User: This site sets a mixed chemical problem. Oily side chains lie among several acids and a lysine, so a binder has to bury grease without stranding charge. The target is an acyl-CoA N-acyltransferase protein from asterids, perhaps one domain of it, and the binder is a 64-residue minibinder. Here are the sequences.

Target: MEEITIQSDNKPSDEDFSNISLRLLDLSDVDDFMEWATDPQVAQFCSWDTFTSKEQAMAYIADFIVPHPWLRAICLGDRAIGTISVLQNPGVENSCRGEIGYVLGSKYWGKGIATRAVKMVATDIFVEWPHLERLEGLVDVDNKGSQRVLEKAGFVREGVLRKYFLQKGRARDMVIFSLLSTESQVNSFNYS

Starting binder: MVRRLSREEFERALEEARRRMRESDGEVSYKPFRDSDGDDYLAFYYYDRETGRRRARVYQLPPE

The predicted pose of the binder on its target:
Amino acid sequence: MEEITIQSDNKPSDEDFSNISLRLLDLSDVDDFMEWATDPQVAQFCSWDTFTSKEQAMAYIADFIVPHPWLRAICLGDRAIGTISVLQNPGVENSCRGEIGYVLGSKYWGKGIATRAVKMVATDIFVEWPHLERLEGLVDVDNKGSQRVLEKAGFVREGVLRKYFLQKGRARDMVIFSLLSTESQVNSFNYS
Amino acid sequence: MVRRLSREEFERALEEARRRMRESDGEVSYKPFRDSDGDDYLAFYYYDRETGRRRARVYQLPPE
Repeated sequence: MEEITIQSDNKPSDEDFSNISLRLLDLSDVDDFMEWATDPQVAQFCSWDTFTSKEQAMAYIADFIVPHPWLRAICLGDRAIGTISVLQNPGVENSCRGEIGYVLGSKYWGKGIATRAVKMVATDIFVEWPHLERLEGLVDVDNKGSQRVLEKAGFVREGVLRKYFLQKGRARDMVIFSLLSTESQVNSFNYS
Repeated sequence: MVRRLSREEFERALEEARRRMRESDGEVSYKPFRDSDGDDYLAFYYYDRETGRRRARVYQLPPE
């Protein structure tokens, strides 16, 4: 399951951050990565604990980020400020759906940035993976900020999966959200 | 993982990276970079033969 770590991203509008871009995350981004990787507020909803050294961070980037099937740095200008990703379970029977995840440094919360990044991915991923019909997000029931990000990005709340995910030794209730490929192409007429 | 190299090991790694890049037709690449502490690194990117996934190794270069 992909990480979703935004505690609060409740800005009324995301137009203020038109300079947000997505690119591959690189080992040369390690200093930027360390800014969120050492922050306990970010780590509380992640499967990883805060990193204690740059060497540990480089190993994580090399071993988990670089081989990830679809992951981008969320960038403000040239700075990486977080990550956004899509993962599928193996097997042709799972090929119609993907799971979105995102992490954003805590000093960038509450500015609409995560919502903007999710919208960018929702636009691009259905084109890049034409077999994909469904993008889903799983968000801890206690992570209200990330639930609001997905709502603002046009995802439909489908329900609560009880005791669905073991995180740091505790089974967590997860809210499941979804966006269909047909919905990502229509939304210019249905926004508020 | 980061591997610290002697100057001799670094020179061999760089020579091997250049050879692999010439042979790979774009499937292997390297990227030198410097971090905020002034330490120099060499990243190698390649594809895992079993999974087809992109992989990296990173080496810390000797000072100077």

What does the starting design do at this site, and how far can the answers be trusted?

Advisor: The structures are modelled, and every change in binding I describe is a prediction, not a measurement. In the starting model, the binder lays a β-sheet against the target. Its F33, Y41, A43, A56 and V58 cover oily target residues such as L27, M58, A62 and V66. Around them, the binder's K31 pairs with the target's D26, and its D35 and D37 pair with the target's K54. This design is the first parent, the one each swap is judged against.

User: Take the first round: R to K at position 4, Y to W at position 41 and Y to E at position 46, all on strands. Does this variant hold on to the target more tightly?

Advisor: Seemingly not; its predicted grip stays similar, so the parent stays. W41 rests on the target's M58 just as Y41 did. K4 only grazes E55, and position 46 has no steady contact before or after. Elsewhere, V2 gains contact with A59 while K31 loses its packing on D26. Small gains and losses may offset each other here, though the contacts can't prove it.

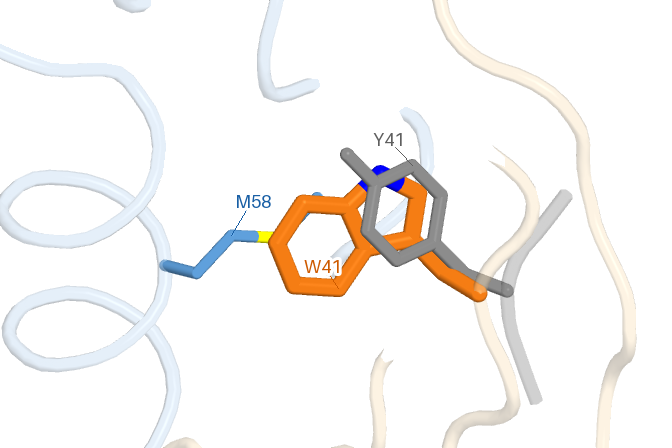
Y to W at position 41, shown with the target's M58; the old side chain is gray, the new one orange and the target blue. Here and below, any dashes link polar atoms that lie close in one sampled model; the text follows the consensus of the predictions, so the two can differ.

User: Next is D to E at position 35, on strand 2. Does it raise, lower or preserve binding?

Advisor: It lowers it, by prediction, and the parent stays. D35 forms a salt bridge with the target's K54, although the target's acidic D31 is close by. E35 has the same charge on a longer side chain. It still touches K54 and now V30, but the salt bridge is gone and D31 is still near. The likely cost is an acid that has lost its partner and kept its repulsive neighbor.

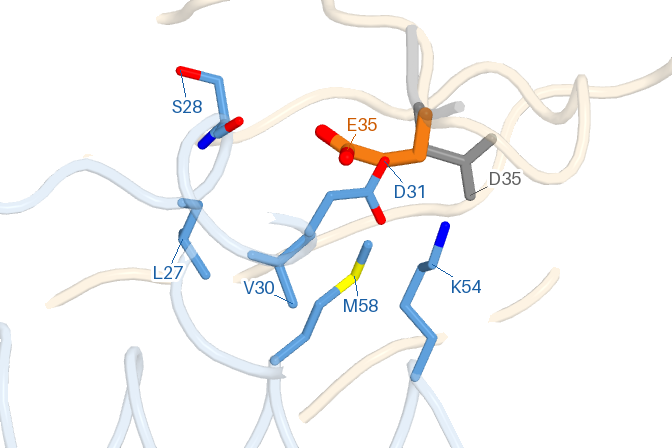
D to E at position 35, among the target's V30, D31 and K54.

User: I hope you don't mind my asking, but do A to S at position 43, Y to W at position 45 and R to A at position 53 together reduce how well the binder holds on?

Advisor: Yes, the predicted hold is reduced, and the parent stays. Y45, on strand 3, hydrogen-bonds to the target's D26 and to the backbone of L27, and also packs on L27 and V66. W45 keeps only packing, on D26. A53 barely reaches P67, where R53 had packed on P67 and P69. S43 still sits on L27. Lost polar and packing contacts fit the result, but this round can't divide the blame among the three swaps.

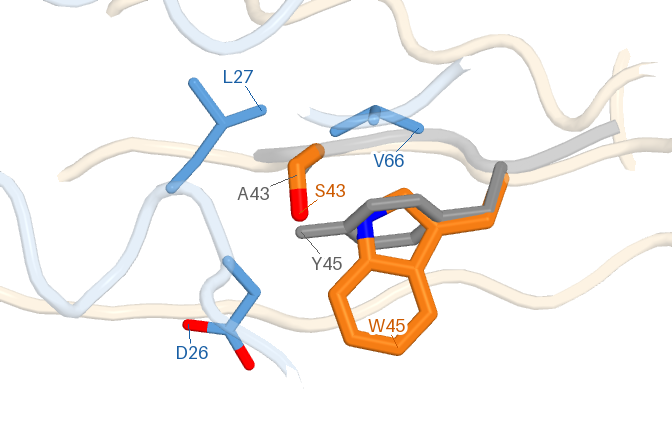
Y to W at position 45 and A to S at position 43, near the target's D26, L27 and V66.

User: Now S to N at position 6, M to E at position 21 and Y to W at position 41. Is the effect on affinity positive, negative or null?

Advisor: Positive, as predicted, so this variant becomes the parent with all three swaps. The contacts don't fully explain why. W41 again packs on the target's M58, as Y41 did, while positions 6 and 21 have no steady target contact in either version. K31 gains packing on S28, and D35 is no longer flagged as crowding D31, but V2 loses its contact with E55. W41 offers a larger aromatic face, yet it made no clear difference in the first round alongside other swaps, so it can't be given the credit alone.

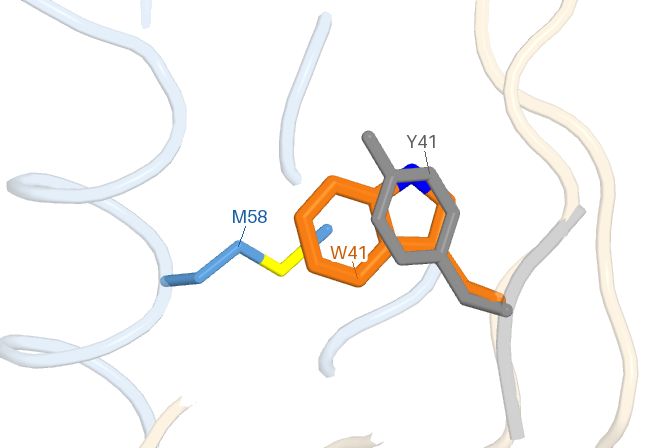
Y to W at position 41, against the target's M58.

User: On that new parent, should F to L at position 33, A to M at position 43 and Y to D at position 45 go into the affinity-maturation round?

Advisor: No; together they seem to undermine binding badly, and the parent stays. F33, on strand 2, packs on the target's L27, S28 and M58; L33 loses M58. M43 stays on L27. D45 has no steady contact at all, so the hydrogen bonds and packing of Y45 vanish. It also places an acid where the target has its own acid, D26, which is an unpromising match. The swaps came as a set, so their separate costs are unknown.

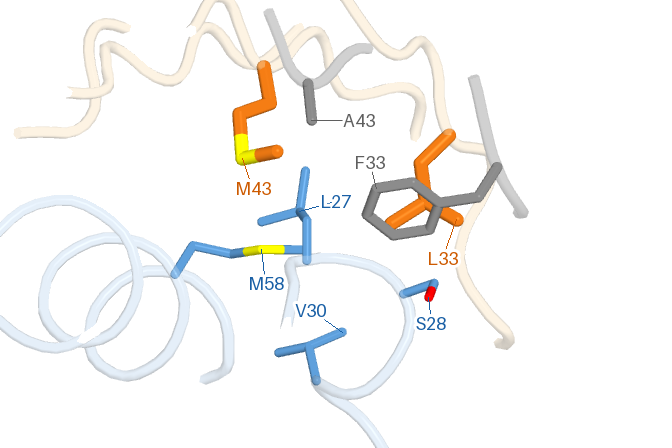
F to L at position 33 and A to M at position 43, near the target's L27, S28 and M58.

User: What about F to Y at position 33 by itself? Is it likely to gain or lose affinity?

Advisor: Likely to lose affinity, so the parent stays. Y33 gains a hydrogen bond to the target's D31 and touches S28 and V30, but it gives up L27 and M58. The two rings are similar in size, so the added polar group is the main difference. The inference is that one new hydrogen bond doesn't repay the lost oily contact.

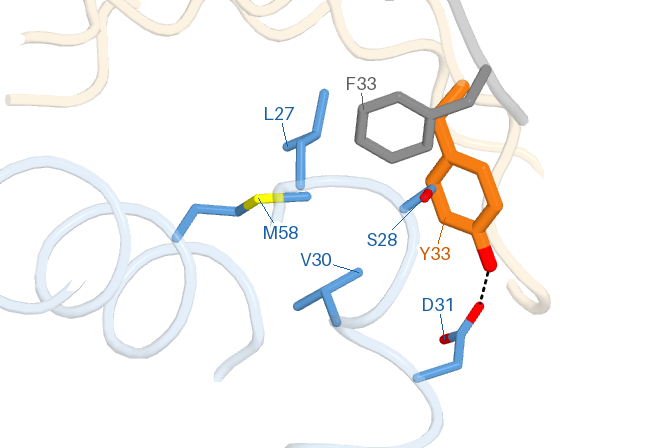
F to Y at position 33, among the target's L27, D31 and M58.

User: Then Q to H at position 60, near the end of strand 4. Does it hold on more tightly?

Advisor: Seemingly yes; the predicted grip tightens, and H60 is carried forward in a new parent. Q60 only brushes the target's E55. H60 packs on E55 and hydrogen-bonds to it, and V2 and R4 now pack on E55 as well. This swap is alone, so the gain belongs to it. A plausible reason is that histidine pairs a flat ring with a polar edge, which suits an acid that also offers some surface to lie against.

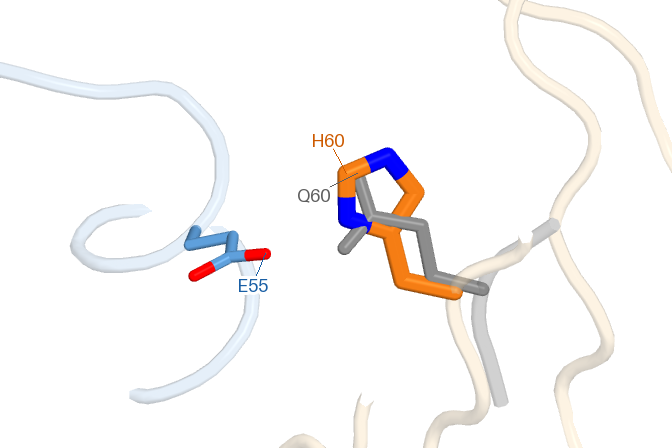
Q to H at position 60, beside the target's E55.

User: With H60 in place, does F to A at position 33 raise, lower or preserve binding?

Advisor: It is predicted to lower it, and the parent stays. A33 keeps S28 but is too small to reach L27 or M58. Y45 also loses its hydrogen bond to D26, and V2 its packing on E55. The simplest reading is that removing the ring leaves the oily patch poorly covered.

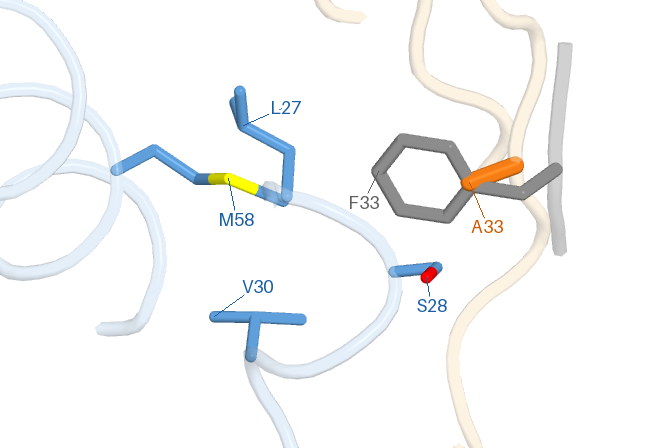
F to A at position 33, near the target's L27, S28 and M58.

User: I hope this isn't a nuisance, but do R to A at position 12, R to Y at position 55 and H to K at position 60 reduce the hold?

Advisor: Yes, the hold is predicted to weaken, and the parent stays. K60 forms a salt bridge with the target's E55 but loses the packing that H60 had, and R4 no longer packs there either. Position 12, on the helix, has no steady contact in either version, and position 55 only grazes the target in both. The contacts point toward position 60, where charge alone may not replace charge plus packing, but the round doesn't isolate it.

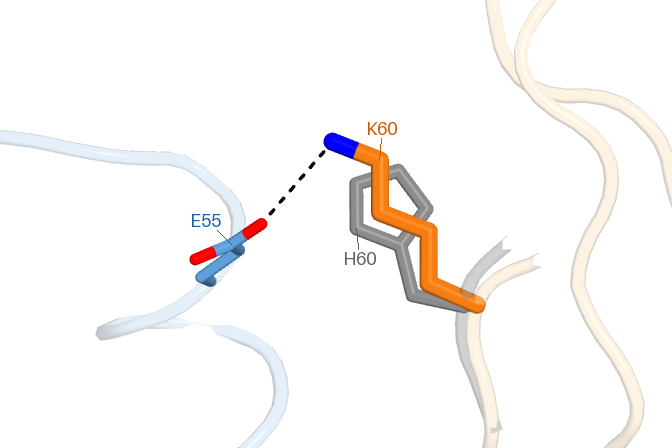
H to K at position 60, facing the target's E55.

User: Back to position 35, this time D to Q. Positive, negative or null?

Advisor: Negative, by prediction; the parent stays. Q35 gains a hydrogen bond to the backbone of the target's S28 and packs on V30. It loses both packing and salt bridge with K54, and S36 next door loses its hydrogen bond to K54. Like E35, Q35 leaves that salt bridge unmade, which is the likeliest shared reason that both fall short.

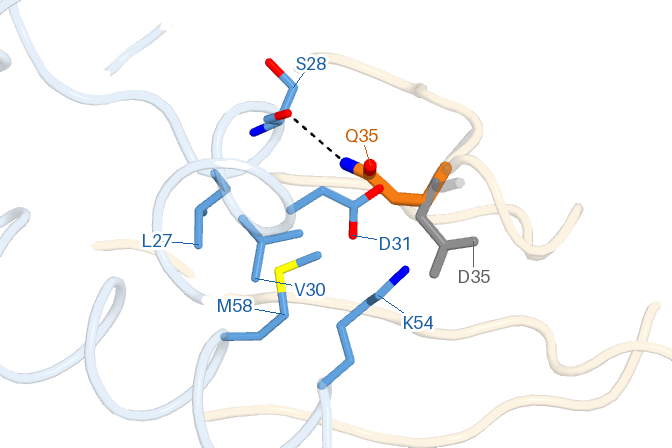
D to Q at position 35, with the target's S28, V30 and K54.

User: Should M to K at position 1, K to Y at position 31 and A to W at position 43 go into the affinity-maturation round?

Advisor: No; as a set they are predicted to weaken binding severely, and the parent stays. K31 has a salt bridge with the target's D26 and a hydrogen bond to S28; Y31 has neither and packs on L27 instead. W43 spreads over L27, M58, I61 and A62, far more surface than A43 covers. Even so, the set fails, so extra contact evidently doesn't make up for whatever is lost. Leaving D26 without its lysine is one likely cost. K1 keeps the backbone hydrogen bond to D63.

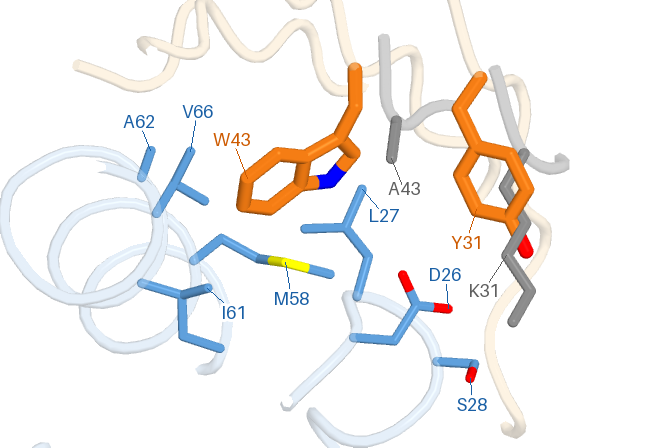
A to W at position 43 and K to Y at position 31, around the target's D26, L27, M58 and A62.

User: Next come R to K at position 4, Y to E at position 46 and R to Y at position 55. Likely to gain or lose affinity?

Advisor: Likely neither; the predicted affinity holds, and the parent stays. R4 packs on the target's E55 and forms a salt bridge with it. K4 keeps the salt bridge and loses the packing, so the retained charge may be what matters. Position 46 still has no steady contact, and position 55 still only grazes V66.

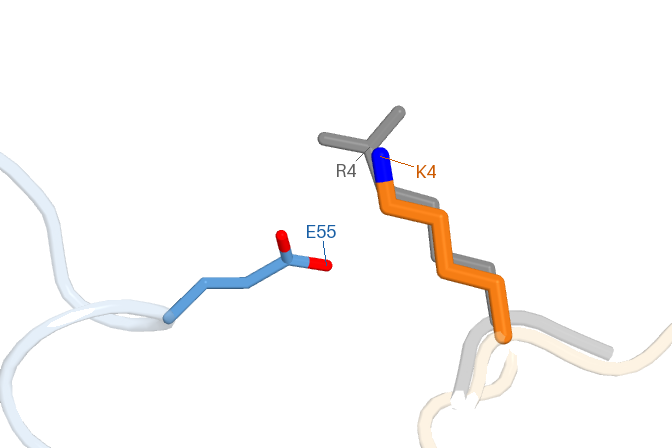
R to K at position 4, near the target's E55.

User: And W to R at position 41? Does the variant grip more tightly?

Advisor: Seemingly not; its predicted grip loosens greatly, and the parent stays. R41 forms a salt bridge with the target's E55 and still touches M58. Around it, though, R4 loses its packing on E55, H60 its hydrogen bond to E55, and F33 its contact with M58. The likely lesson is that a charged chain is a poor substitute for an aromatic one here, since E55 already has partners.

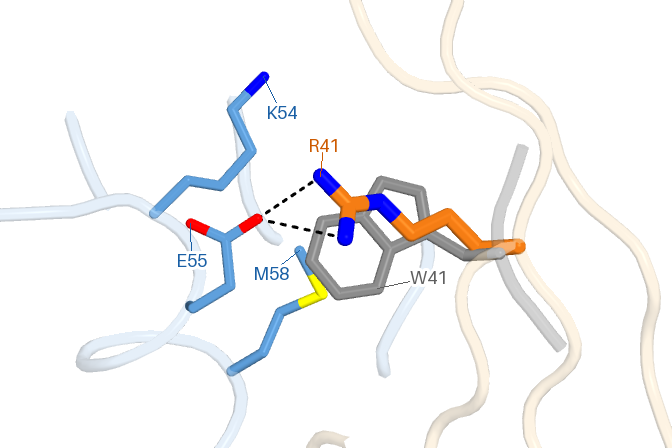
W to R at position 41, between the target's E55 and M58.

User: At the very start of the chain, does M to S at position 1 raise, lower or preserve binding?

Advisor: It preserves it, as predicted, and the parent stays. M1 reaches the target's D63 through its backbone, not its side chain. S1 still hydrogen-bonds to D63. Since the methionine side chain has no listed contact of its own, little seems to be lost with it.

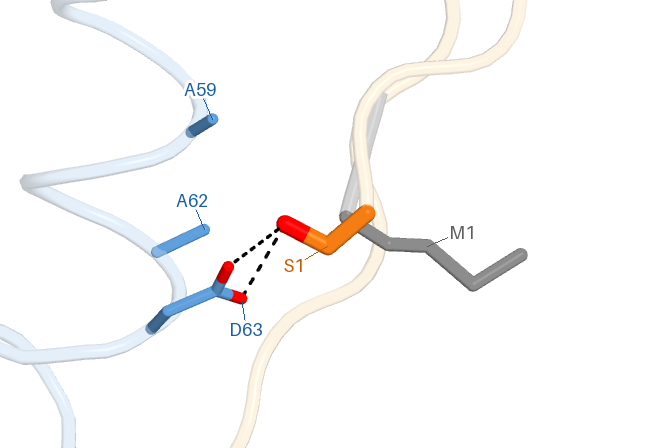
M to S at position 1, close to the target's D63.

User: I hope I'm not going over old ground, but does Y to W at position 45, now alone, reduce the hold?

Advisor: Yes, it is predicted to, and the parent stays. W45 packs on D26 and L27 but loses both hydrogen bonds, as well as V66. Tryptophan is larger and still aromatic, so size and aromaticity don't seem to be enough. The tyrosine's polar group is the likely difference.

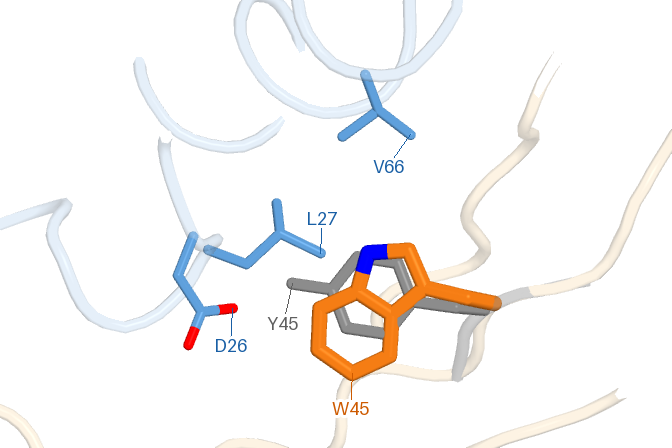
Y to W at position 45, near the target's D26, L27 and V66.

User: Then V to Q at position 2, on strand 1. Positive, negative or null?

Advisor: Negative, as predicted, so the parent stays. V2 packs on the target's E55, M58 and A59. Q2 has no steady contact, and R4 loses its packing on E55. A polar side chain probably suits this oily spot less well than a compact greasy one.

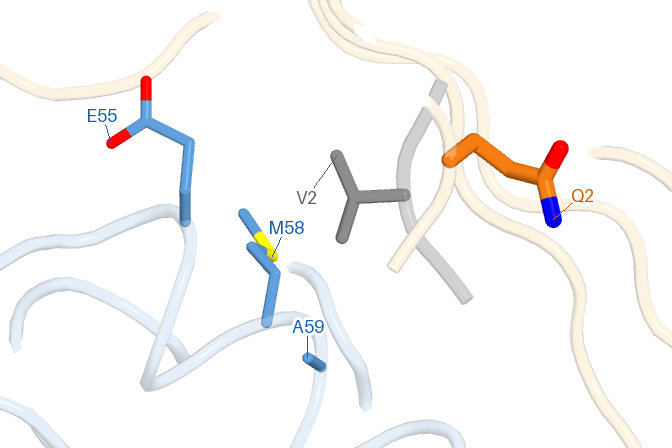
V to Q at position 2, by the target's E55, M58 and A59.

User: So which design comes out on top?

Advisor: The parent that gained H60. It differs from the start by N6, E21, W41 and H60, and its predicted binding is far better than the starting design's.

Best design: MVRRLNREEFERALEEARRRERESDGEVSYKPFRDSDGDDWLAFYYYDRETGRRRARVYHLPPE

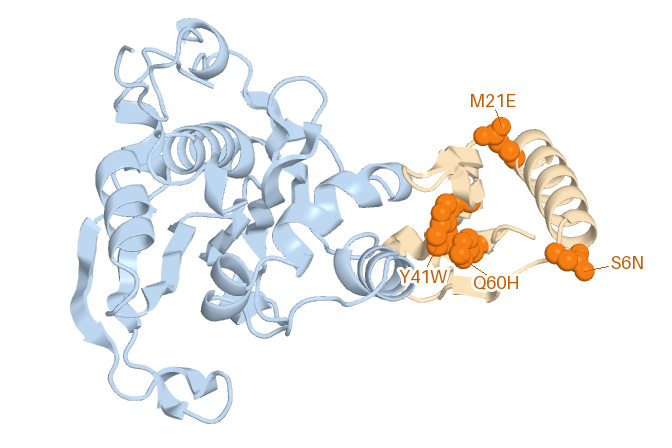
The whole complex, with the target pale blue, the binder pale orange and the side chains that differ from the start as orange spheres.

User: What does this target want from a binder, then?

Advisor: The predictions favor an oily, aromatic center. Position 33 wants phenylalanine, to cover L27 and M58; alanine and tyrosine each fare worse alone, and leucine fails within a set. Position 41 wants an aromatic residue and not arginine, though tryptophan's edge over tyrosine isn't isolated. Position 2 favors valine over glutamine.

Around that center, polar groups need exact partners. Position 45 favors tyrosine, which both packs and hydrogen-bonds at D26 and L27. Position 35 favors aspartate, whose salt bridge with K54 is lost with either glutamate or glutamine. Position 60 favors histidine over glutamine against E55, and lysine looks weaker there, though only within a set. Position 4 seems to accept arginine or lysine, and position 1 tolerates serine.

Some doubts remain. Lysine at position 31 looks well matched to D26, and small alanine at position 43 looks adequate on L27, but their replacements were never tested alone. The things to avoid are polar swaps in the oily center, acids left without a partner, and added bulk or charge that costs established contacts.